# Fitting a nanobody to a DUF302 protein

The nanobody covers a mixed surface of helix, strand and loop on its target, a bacterial DUF302 domain-containing protein. Hydrophobic side chains lie close to acidic and basic ones here, so both shape and charge come into play.

Target sequence: MLYQLKTRKKILDVARDLEAAAQRHKFGIMGVIDLRAKMQEKGVAYDRDCLIVEVCNPQQAKKVLENHPEISTVLPCRISLYAEGGEVVVATIKPTAMMEMFRAAGLDETARDVERTLTVIMEEACR

Starting nanobody (VHH): QVQLVESGGGLVQPGRSLRLSCAASGYTLRYFIMAWYRQAPGKQRELVASINSGGKANYADSVKGRFTISRDNGKNTVYLQMNSLKPEDTAVYYCNVYRYDYWGQGTQVTVSS

Computed backbone of the complex, before any changes:
Amino acid sequence: MLYQLKTRKKILDVARDLEAAAQRHKFGIMGVIDLRAKMQEKGVAYDRDCLIVEVCNPQQAKKVLENHPEISTVLPCRISLYAEGGEVVVATIKPTAMMEMFRAAGLDETARDVERTLTVIMEEACR
Amino acid sequence: QVQLVESGGGLVQPGRSLRLSCAASGYTLRYFIMAWYRQAPGKQRELVASINSGGKANYADSVKGRFTISRDNGKNTVYLQMNSLKPEDTAVYYCNVYRYDYWGQGTQVTVSS
């Protein structure tokens, strides 16, 4: 269900390299969310670094949403970066697993293409 | 690589003002809380001010009303306007991505007659 990698790079260096890799592969960055910072602003103690990077290829999003607008509930694609044991875990839900969850049968090729590209992006960020 | 470079420090008389700048390169600051810390000789580094991605600021009690933190995401830069400077403000001032291990080299501020 998840695709994940680990790296010893510092988390903001991973985020920087992830954004650069996404751009090379024609994915736009829609935002970065610092969950630890958000919780601390609301007075919730939480000490694990955790970033959510939102990425989108608009052409692929259009293919999905034209006939399956309910899939917008899990878009844009999210890549999580979080600290674990001195490393950074880089993780995403596989697009193919998401399409199976929604029973979106006409989108298998689109899901595989997005998943292949996300895999490359994540691997480049961790190098 | 992500780098932060502070500037604007110097020697000034009590009651005067300085404006510090922190220029970032290698990655955008716009998503993150940015902070200024200071460290006087023989003392621990202390948080002076922070500013969230939306521009909301927080200050240490010792500088509230005198210092103003601001950001310009288009220039990838954070500022600290320091008014009504006191000898107690003498320190090396550091820019930081709040609660991450990304620091500038520091800029010296000295307030003395």

All structures and outcomes here are computed predictions of the interface, with nothing measured in the laboratory. Residues are numbered sequentially along each chain, without an antibody numbering scheme.

At the start, the binder uses two of its three binding loops, CDR1 and CDR3, and its F32, V97, Y100 and Y102 gather around target L12. Every edit is to the binder, and each mutant is built on and compared with the reference, meaning the best design so far.

## 1. Y27R + F32M + R99T

In CDR1, Y27 rests against target A15, R16 and E19 and hydrogen-bonds to E19, while F32 touches target L12 and L51. In CDR3, R99 meets target R36, Q40 and D47.

This mutant is a poorer predicted binder, so the starting design remains the reference. It cannot be placed reliably on the target, and with three contact residues changed together, none can be singled out as the cause.

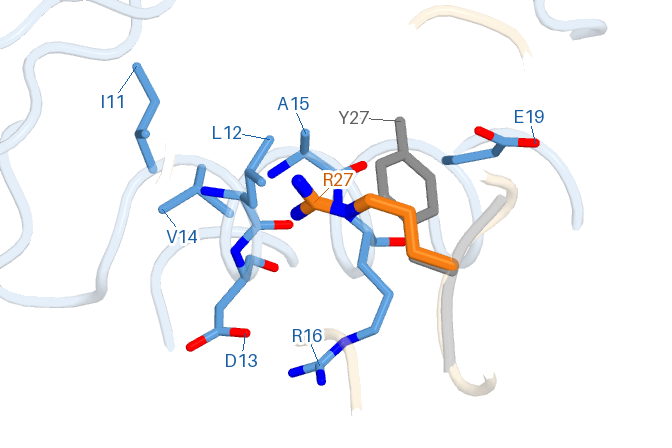
Y27R, with the mutant laid onto the earlier pose near target A15, R16 and E19, showing the old side chain in gray, the new in orange and target residues in blue. The close-ups each come from a single predicted structure, whose polar contacts are dashed; the text follows the consensus of the predictions, so the two can differ.

## 2. S53D

The edit puts aspartate in place of a CDR2 serine that has no consistent contact with the target.

Predicted binding is stronger, and S53D is carried forward. Binder D53 forms a salt bridge with target K38, and its neighbour N52 gains a hydrogen bond to target E41. The new carboxylate also lies near that acidic E41, but the gains apparently outweigh any repulsion.

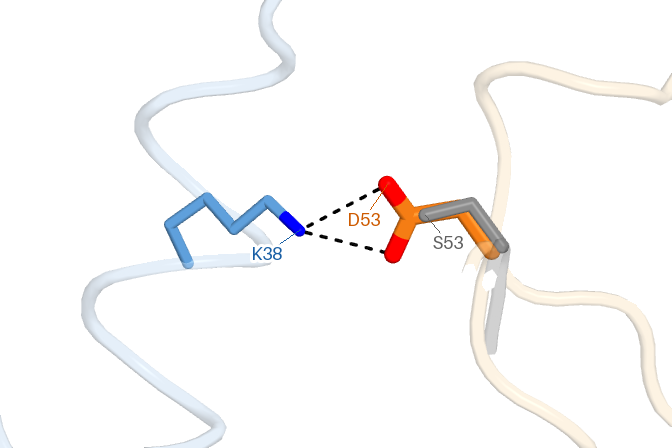
S53D beside target K38.

## 3. T28S

T28, in CDR1, has no regular partner on the target. Serine keeps its hydroxyl and drops its methyl group.

Predicted binding is essentially unchanged, and the edit is not kept. S28 finds no partner either, which probably explains why the methyl matters little. Small shifts elsewhere, including a hydrogen bond from binder R99 to target Q40, bring no net benefit.

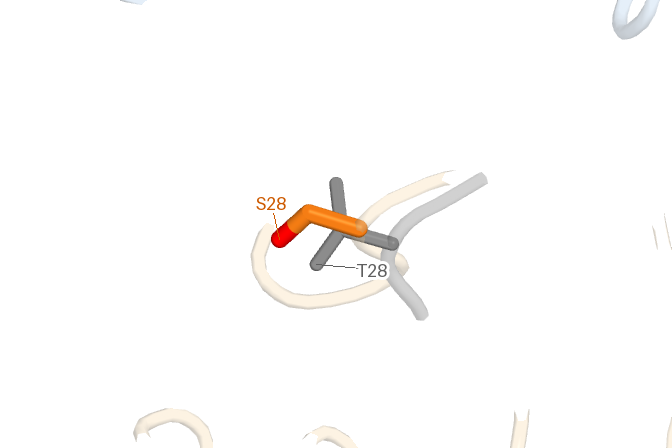
T28S, with no target residue near enough to draw.

## 4. N52R

Arginine replaces the CDR2 asparagine that hydrogen-bonds to target E41.

The result is a far poorer predicted binder, and N52 stays. No dependable pose emerges, so any reason is tentative. Arginine might seem a natural partner for glutamate, but it is much longer than asparagine and may crowd the site or bring its charge too close to target K38.

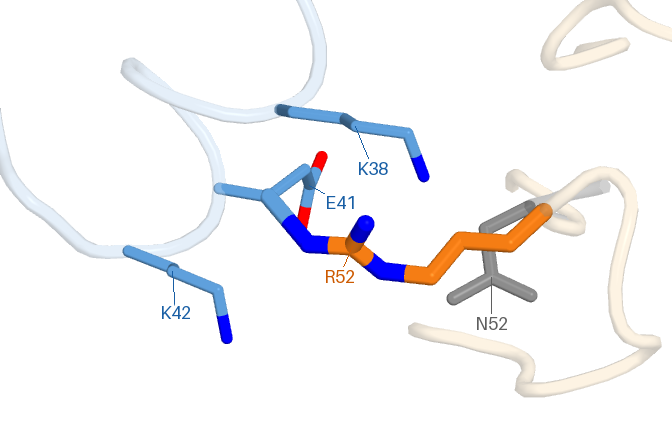
N52R with target K38, E41 and K42.

## 5. Y31M + F32Y

These adjacent CDR1 rings cover nonpolar surface: Y31 lies over target G31 and V32, and F32 against target L12 and L51.

Predicted binding weakens, and both edits are dropped. The mutant's position on the target is uncertain. Losing a flat ring over the strand could be costly, as could pushing a hydroxyl between leucines, but the pair cannot separate these possibilities.

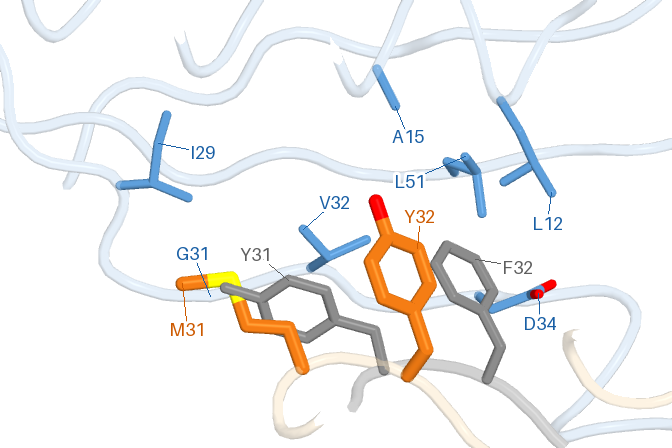
Y31M + F32Y among target L12, G31, V32 and L51.

## 6. Y31F + I33V + N52D

Binder Y31 covers target G31 and V32, binder I33 touches target A37 and E41, and binder N52 hydrogen-bonds to that same glutamate.

Predicted binding is much weaker, and the reference stands. There is no trustworthy pose to inspect. A second binder carboxylate near target E41 is a plausible problem, although the lost hydroxyl at 31 or the shorter side chain at 33 could also contribute.

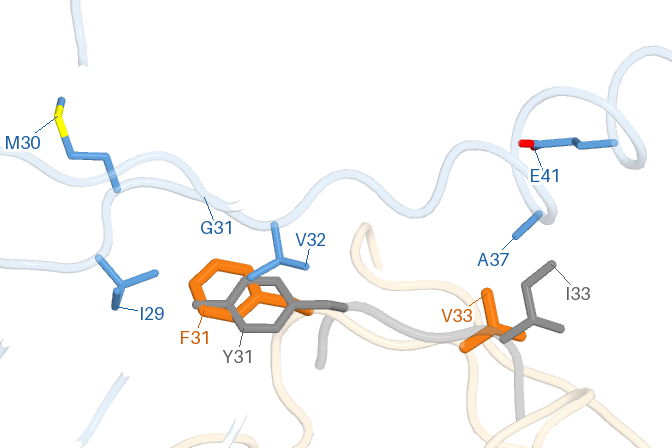
The Y31F and I33V edits with target G31, V32, A37 and E41.

## 7. R99K

Binder R99 makes a backbone hydrogen bond to target R36, leans on target Q40 and forms a salt bridge with target D47. It also sits near the positive charge of R36. Lysine offers the same charge on a shorter side chain.

The mutant is about as good a predicted binder as the reference, which keeps R99. K99 retains only the backbone hydrogen bond, suggesting that arginine's side-chain contacts are worth little on balance.

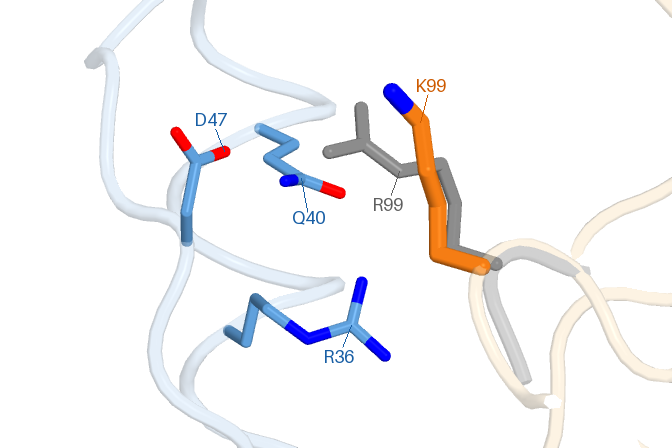
R99K near target R36, Q40 and D47.

## 8. R99Y

The same arginine, with its contacts to target R36, Q40 and D47, becomes an uncharged aromatic residue.

Predicted binding hardly moves, so the reference is retained. Y99 keeps the backbone bond, lies against target R36, A37 and Q40, and hydrogen-bonds to Q40. The added packing and relief from repulsion may only offset the lost salt bridge and the cost of fitting a bulky ring.

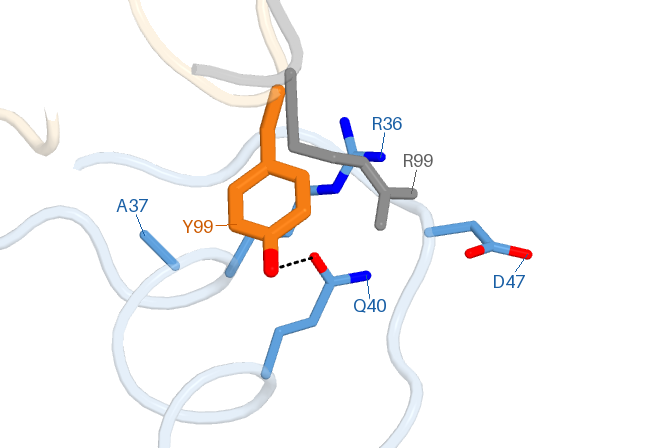
R99Y alongside target R36, A37, Q40 and D47.

## 9. Y102F

In CDR3, Y102 touches target K10 and L12 and hydrogen-bonds to the L12 backbone. Phenylalanine removes its hydroxyl.

There is no appreciable change in predicted binding, and Y102 stays. F102 contacts only target L12, while the CDR1 rings gain some nonpolar contacts and binder R99 loses its salt bridge. The hydroxyl seems dispensable, perhaps because the surrounding packing adjusts.

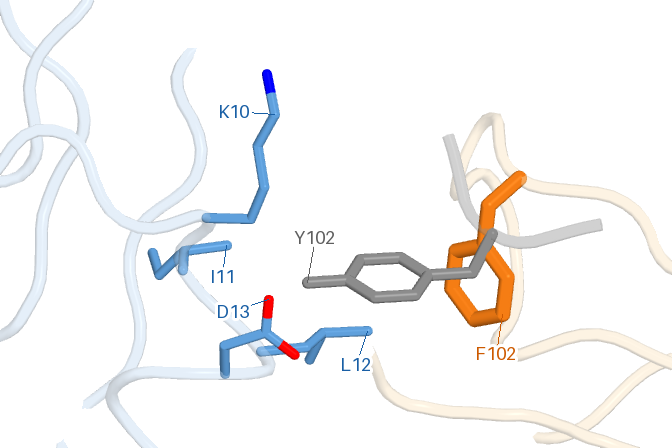
Y102F with target K10, I11, L12 and D13.

## 10. Y27R

This edit now appears alone, replacing the ring that lies along target A15, R16 and E19 and hydrogen-bonds to E19.

The mutant is a poorer predicted binder and is set aside. Its pose is too uncertain to read contacts from. Arginine could in principle pair with target E19, but losing the ring and placing a positive charge by target R16 may cost more.

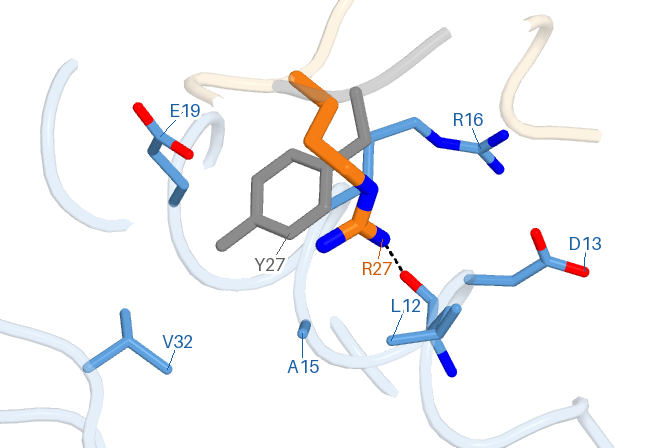
Y27R near target L12, A15, R16 and E19.

## 11. R99L

Leucine, branched and nonpolar, replaces the arginine that bridges to target D47 and sits by target R36 and Q40.

This gives a better predicted binder, and R99L joins S53D in the reference. L99 keeps the backbone bond and nestles against target R36, A37 and Q40, although binder D101 loses its backbone bond to target K10. Removing charge cannot be the whole explanation, since tyrosine does that too and touches the same residues. Leucine's smaller shape probably suits this stretch of helix better.

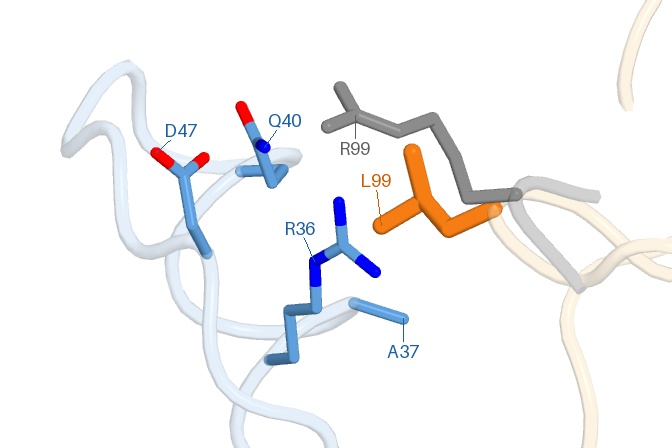
R99L with target R36, A37, Q40 and D47.

## 12. Y27F + R30K

Both CDR1 edits are conservative. Y27 touches target A15, R16 and E19, with a hydrogen bond to E19, whereas R30 makes no lasting contact.

Predicted binding strengthens, and both edits enter the reference. Neither new side chain holds a steady contact, but binder T28 now hydrogen-bonds to target E19 and binder F32 reaches target V32. Binder Y100 loses its packing against target D34 and D49. CDR1 may be settling differently, though neither edit can be credited alone.

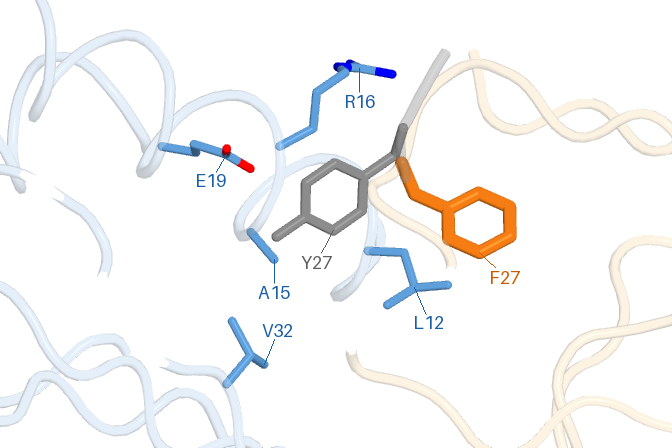
The Y27F edit near target L12, A15, R16 and E19.

## 13. I33T

Binder I33 rests on target A37 and E41. Threonine is similarly branched, but smaller and polar.

The mutant is neither a better nor a poorer predicted binder, and the reference is unchanged. T33 only grazes target A37, which suggests that isoleucine's packing here contributes little.

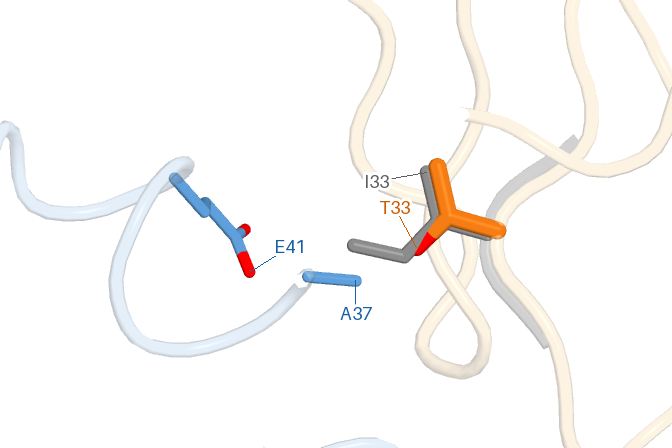
I33T beside target A37 and E41.

## 14. Y31R

A flexible, charged side chain replaces the CDR1 ring lying over target G31 and V32.

Predicted binding is far weaker, so Y31 is kept. The mutant has no reliable placement on the target. Glycine leaves a strand's backbone open to a flat ring, and arginine is probably a poor substitute on such an uncharged patch.

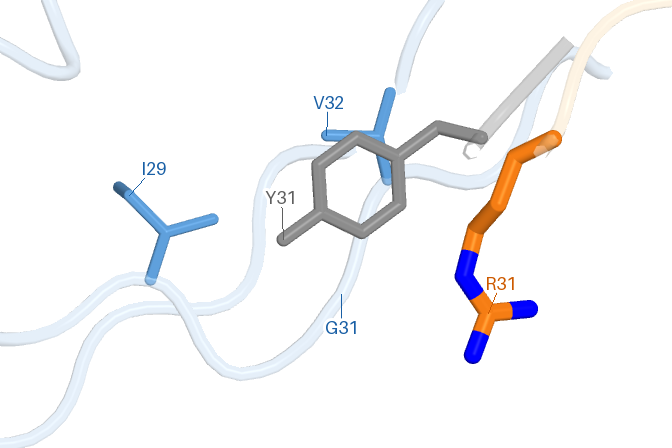
Y31R with target I29, G31 and V32.

## 15. I33T + M34L + N52Q

In the reference, I33 touches target A37 and E41, M34 has no stable target contact, and N52 both touches and hydrogen-bonds to target E41.

Together the edits make a better predicted binder, which becomes the reference. T33 now hydrogen-bonds to target E41, Q52 rests against it, and L34 stays out of contact. At the binder's N-terminus, Q1 meets target D13, and V2 meets target D13 and R16. Since I33T alone makes no difference, the gain may involve the other edits or their combination, perhaps through a subtle change in how the nanobody sits.

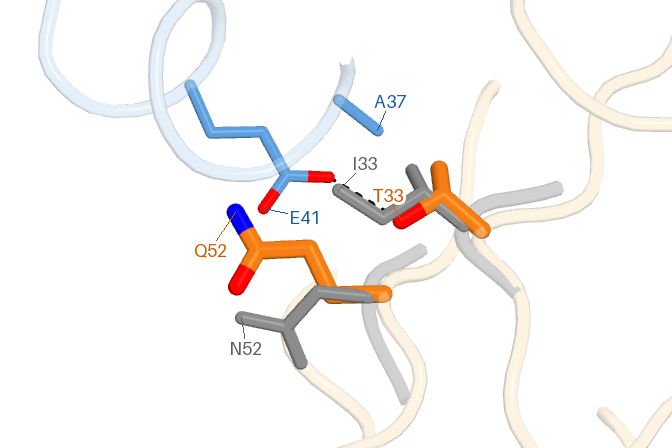
The I33T and N52Q edits by target A37 and E41.

## 16. L99R

Arginine returns in place of the leucine that lies against target R36, A37 and Q40.

Predicted binding is weaker, and L99 stays. R99 keeps the backbone bond and hydrogen-bonds to target Q40, but again brings like charge near target R36. Binder T33 loses its bond to target E41, and binder F32 and Y100 lose packing against target D34. Arginine appears to fit less well and to disturb contacts beyond its own.

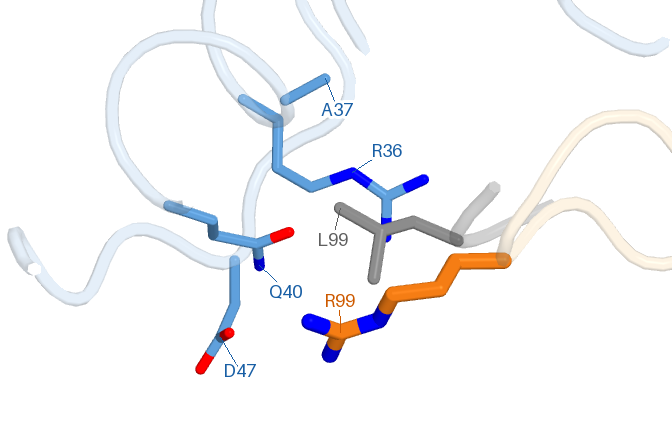
L99R near target R36, A37, Q40 and D47.

## 17. F27Y

In the current reference, F27 touches target L12 and R16. The edit restores its hydroxyl.

This mutant is a poorer predicted binder, so F27 is retained. Y27 contacts target A15 and R16 without regaining the bond to target E19, and binder Q1 and V2 lose their packing on target D13 and R16. The hydroxyl seems to shift the ring and displace the N-terminus. This comparison isolates a preference for phenylalanine, at least in this background.

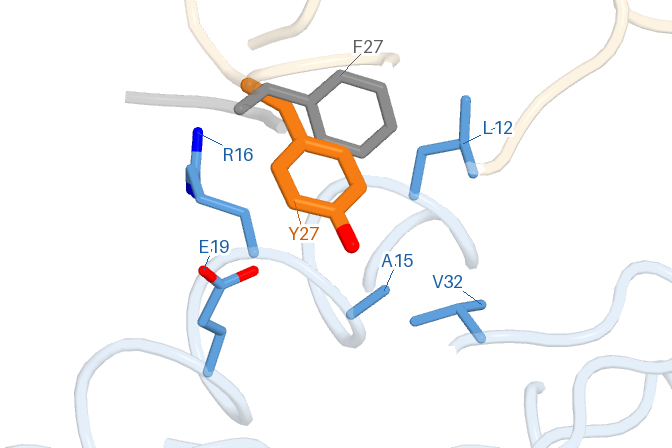
F27Y with target L12, A15, R16 and E19.

## 18. Q52N

Binder Q52, which rests against target E41, is shortened back to asparagine.

Predicted binding stays about level, and the reference keeps Q52. N52 hydrogen-bonds to target E41 while binder T33 stops doing so, and binder Q1 gains a backbone bond to target R16. The glutamate appears to trade partners, so either amide serves.

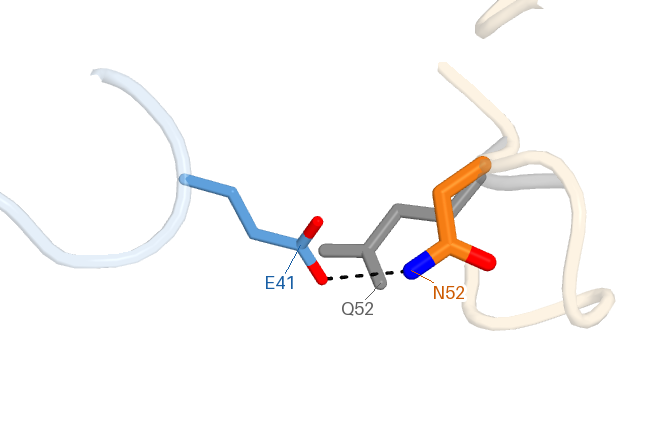
Q52N beside target E41.

## 19. D53S + L99R

Two starting residues return, replacing D53, which pairs with target K38, and L99, which lies on target R36, A37 and Q40.

The mutant is a far poorer predicted binder, and neither edit is kept. S53 only brushes target K38, while R99 regains its salt bridge to target D47 along with its closeness to target R36. The contacts with target D34 and E41 lost in mutant 16 vanish again. The drop exceeds that of L99R alone, which supports a contribution from the D53 salt bridge.

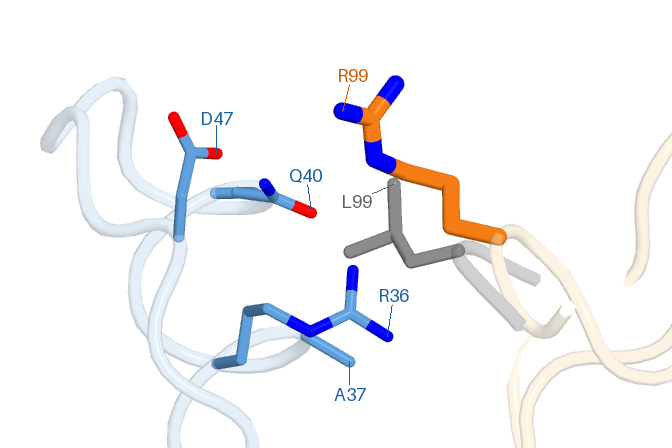
The L99R edit with target R36, A37, Q40 and D47.

## The final design

The best design is mutant 15, a far better predicted binder than the start, with a confidently modelled interface. It carries Y27F + R30K + I33T + M34L + N52Q + S53D + R99L.

Final sequence: QVQLVESGGGLVQPGRSLRLSCAASGFTLKYFTLAWYRQAPGKQRELVASIQDGGKANYADSVKGRFTISRDNGKNTVYLQMNSLKPEDTAVYYCNVYLYDYWGQGTQVTVSS

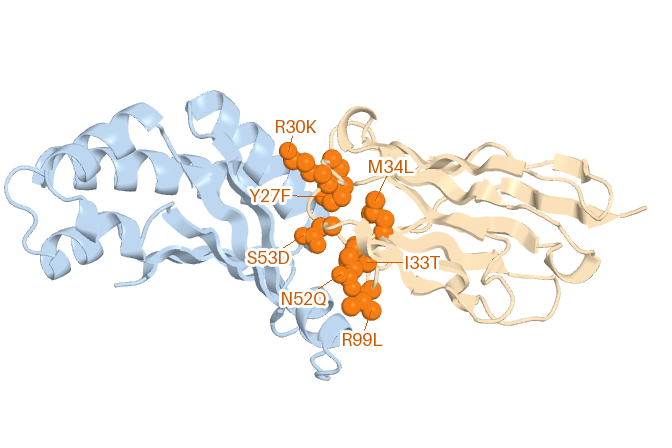
The whole final complex, with the target in pale blue, the binder in pale orange and side chains that differ from the start as orange spheres.

## What this target wants from a binder

The predictions favor a hydrophobic cluster around target L12, supplied by binder V2, F27, F32, V97, Y100 and Y102, with binder Y31 covering the strand at target I29, G31 and V32. Position 27 does best with phenylalanine, while 102 accepts phenylalanine or tyrosine. The roles of V2, V97 and Y100 rest on modelled contacts alone, and F32 is never edited by itself.

Around this cluster, the predictions favor aspartate at binder 53 to pair with target K38, and leucine at binder 99 against target R36, A37 and Q40. Target E41 is served by a neutral amide at binder 52, with threonine at 33 as an alternative hydrogen-bond donor. Binder T28, Y100 and D101 add hydrogen bonds to target E19, D34 and K10, respectively.

The clearest thing to avoid is arginine at binder 27, 31 or 52, or in place of leucine at 99, all of which weaken predicted binding. Acidic residues on this surface often have basic neighbours, so a nearby carboxylate is not reason enough to add a long, positive side chain.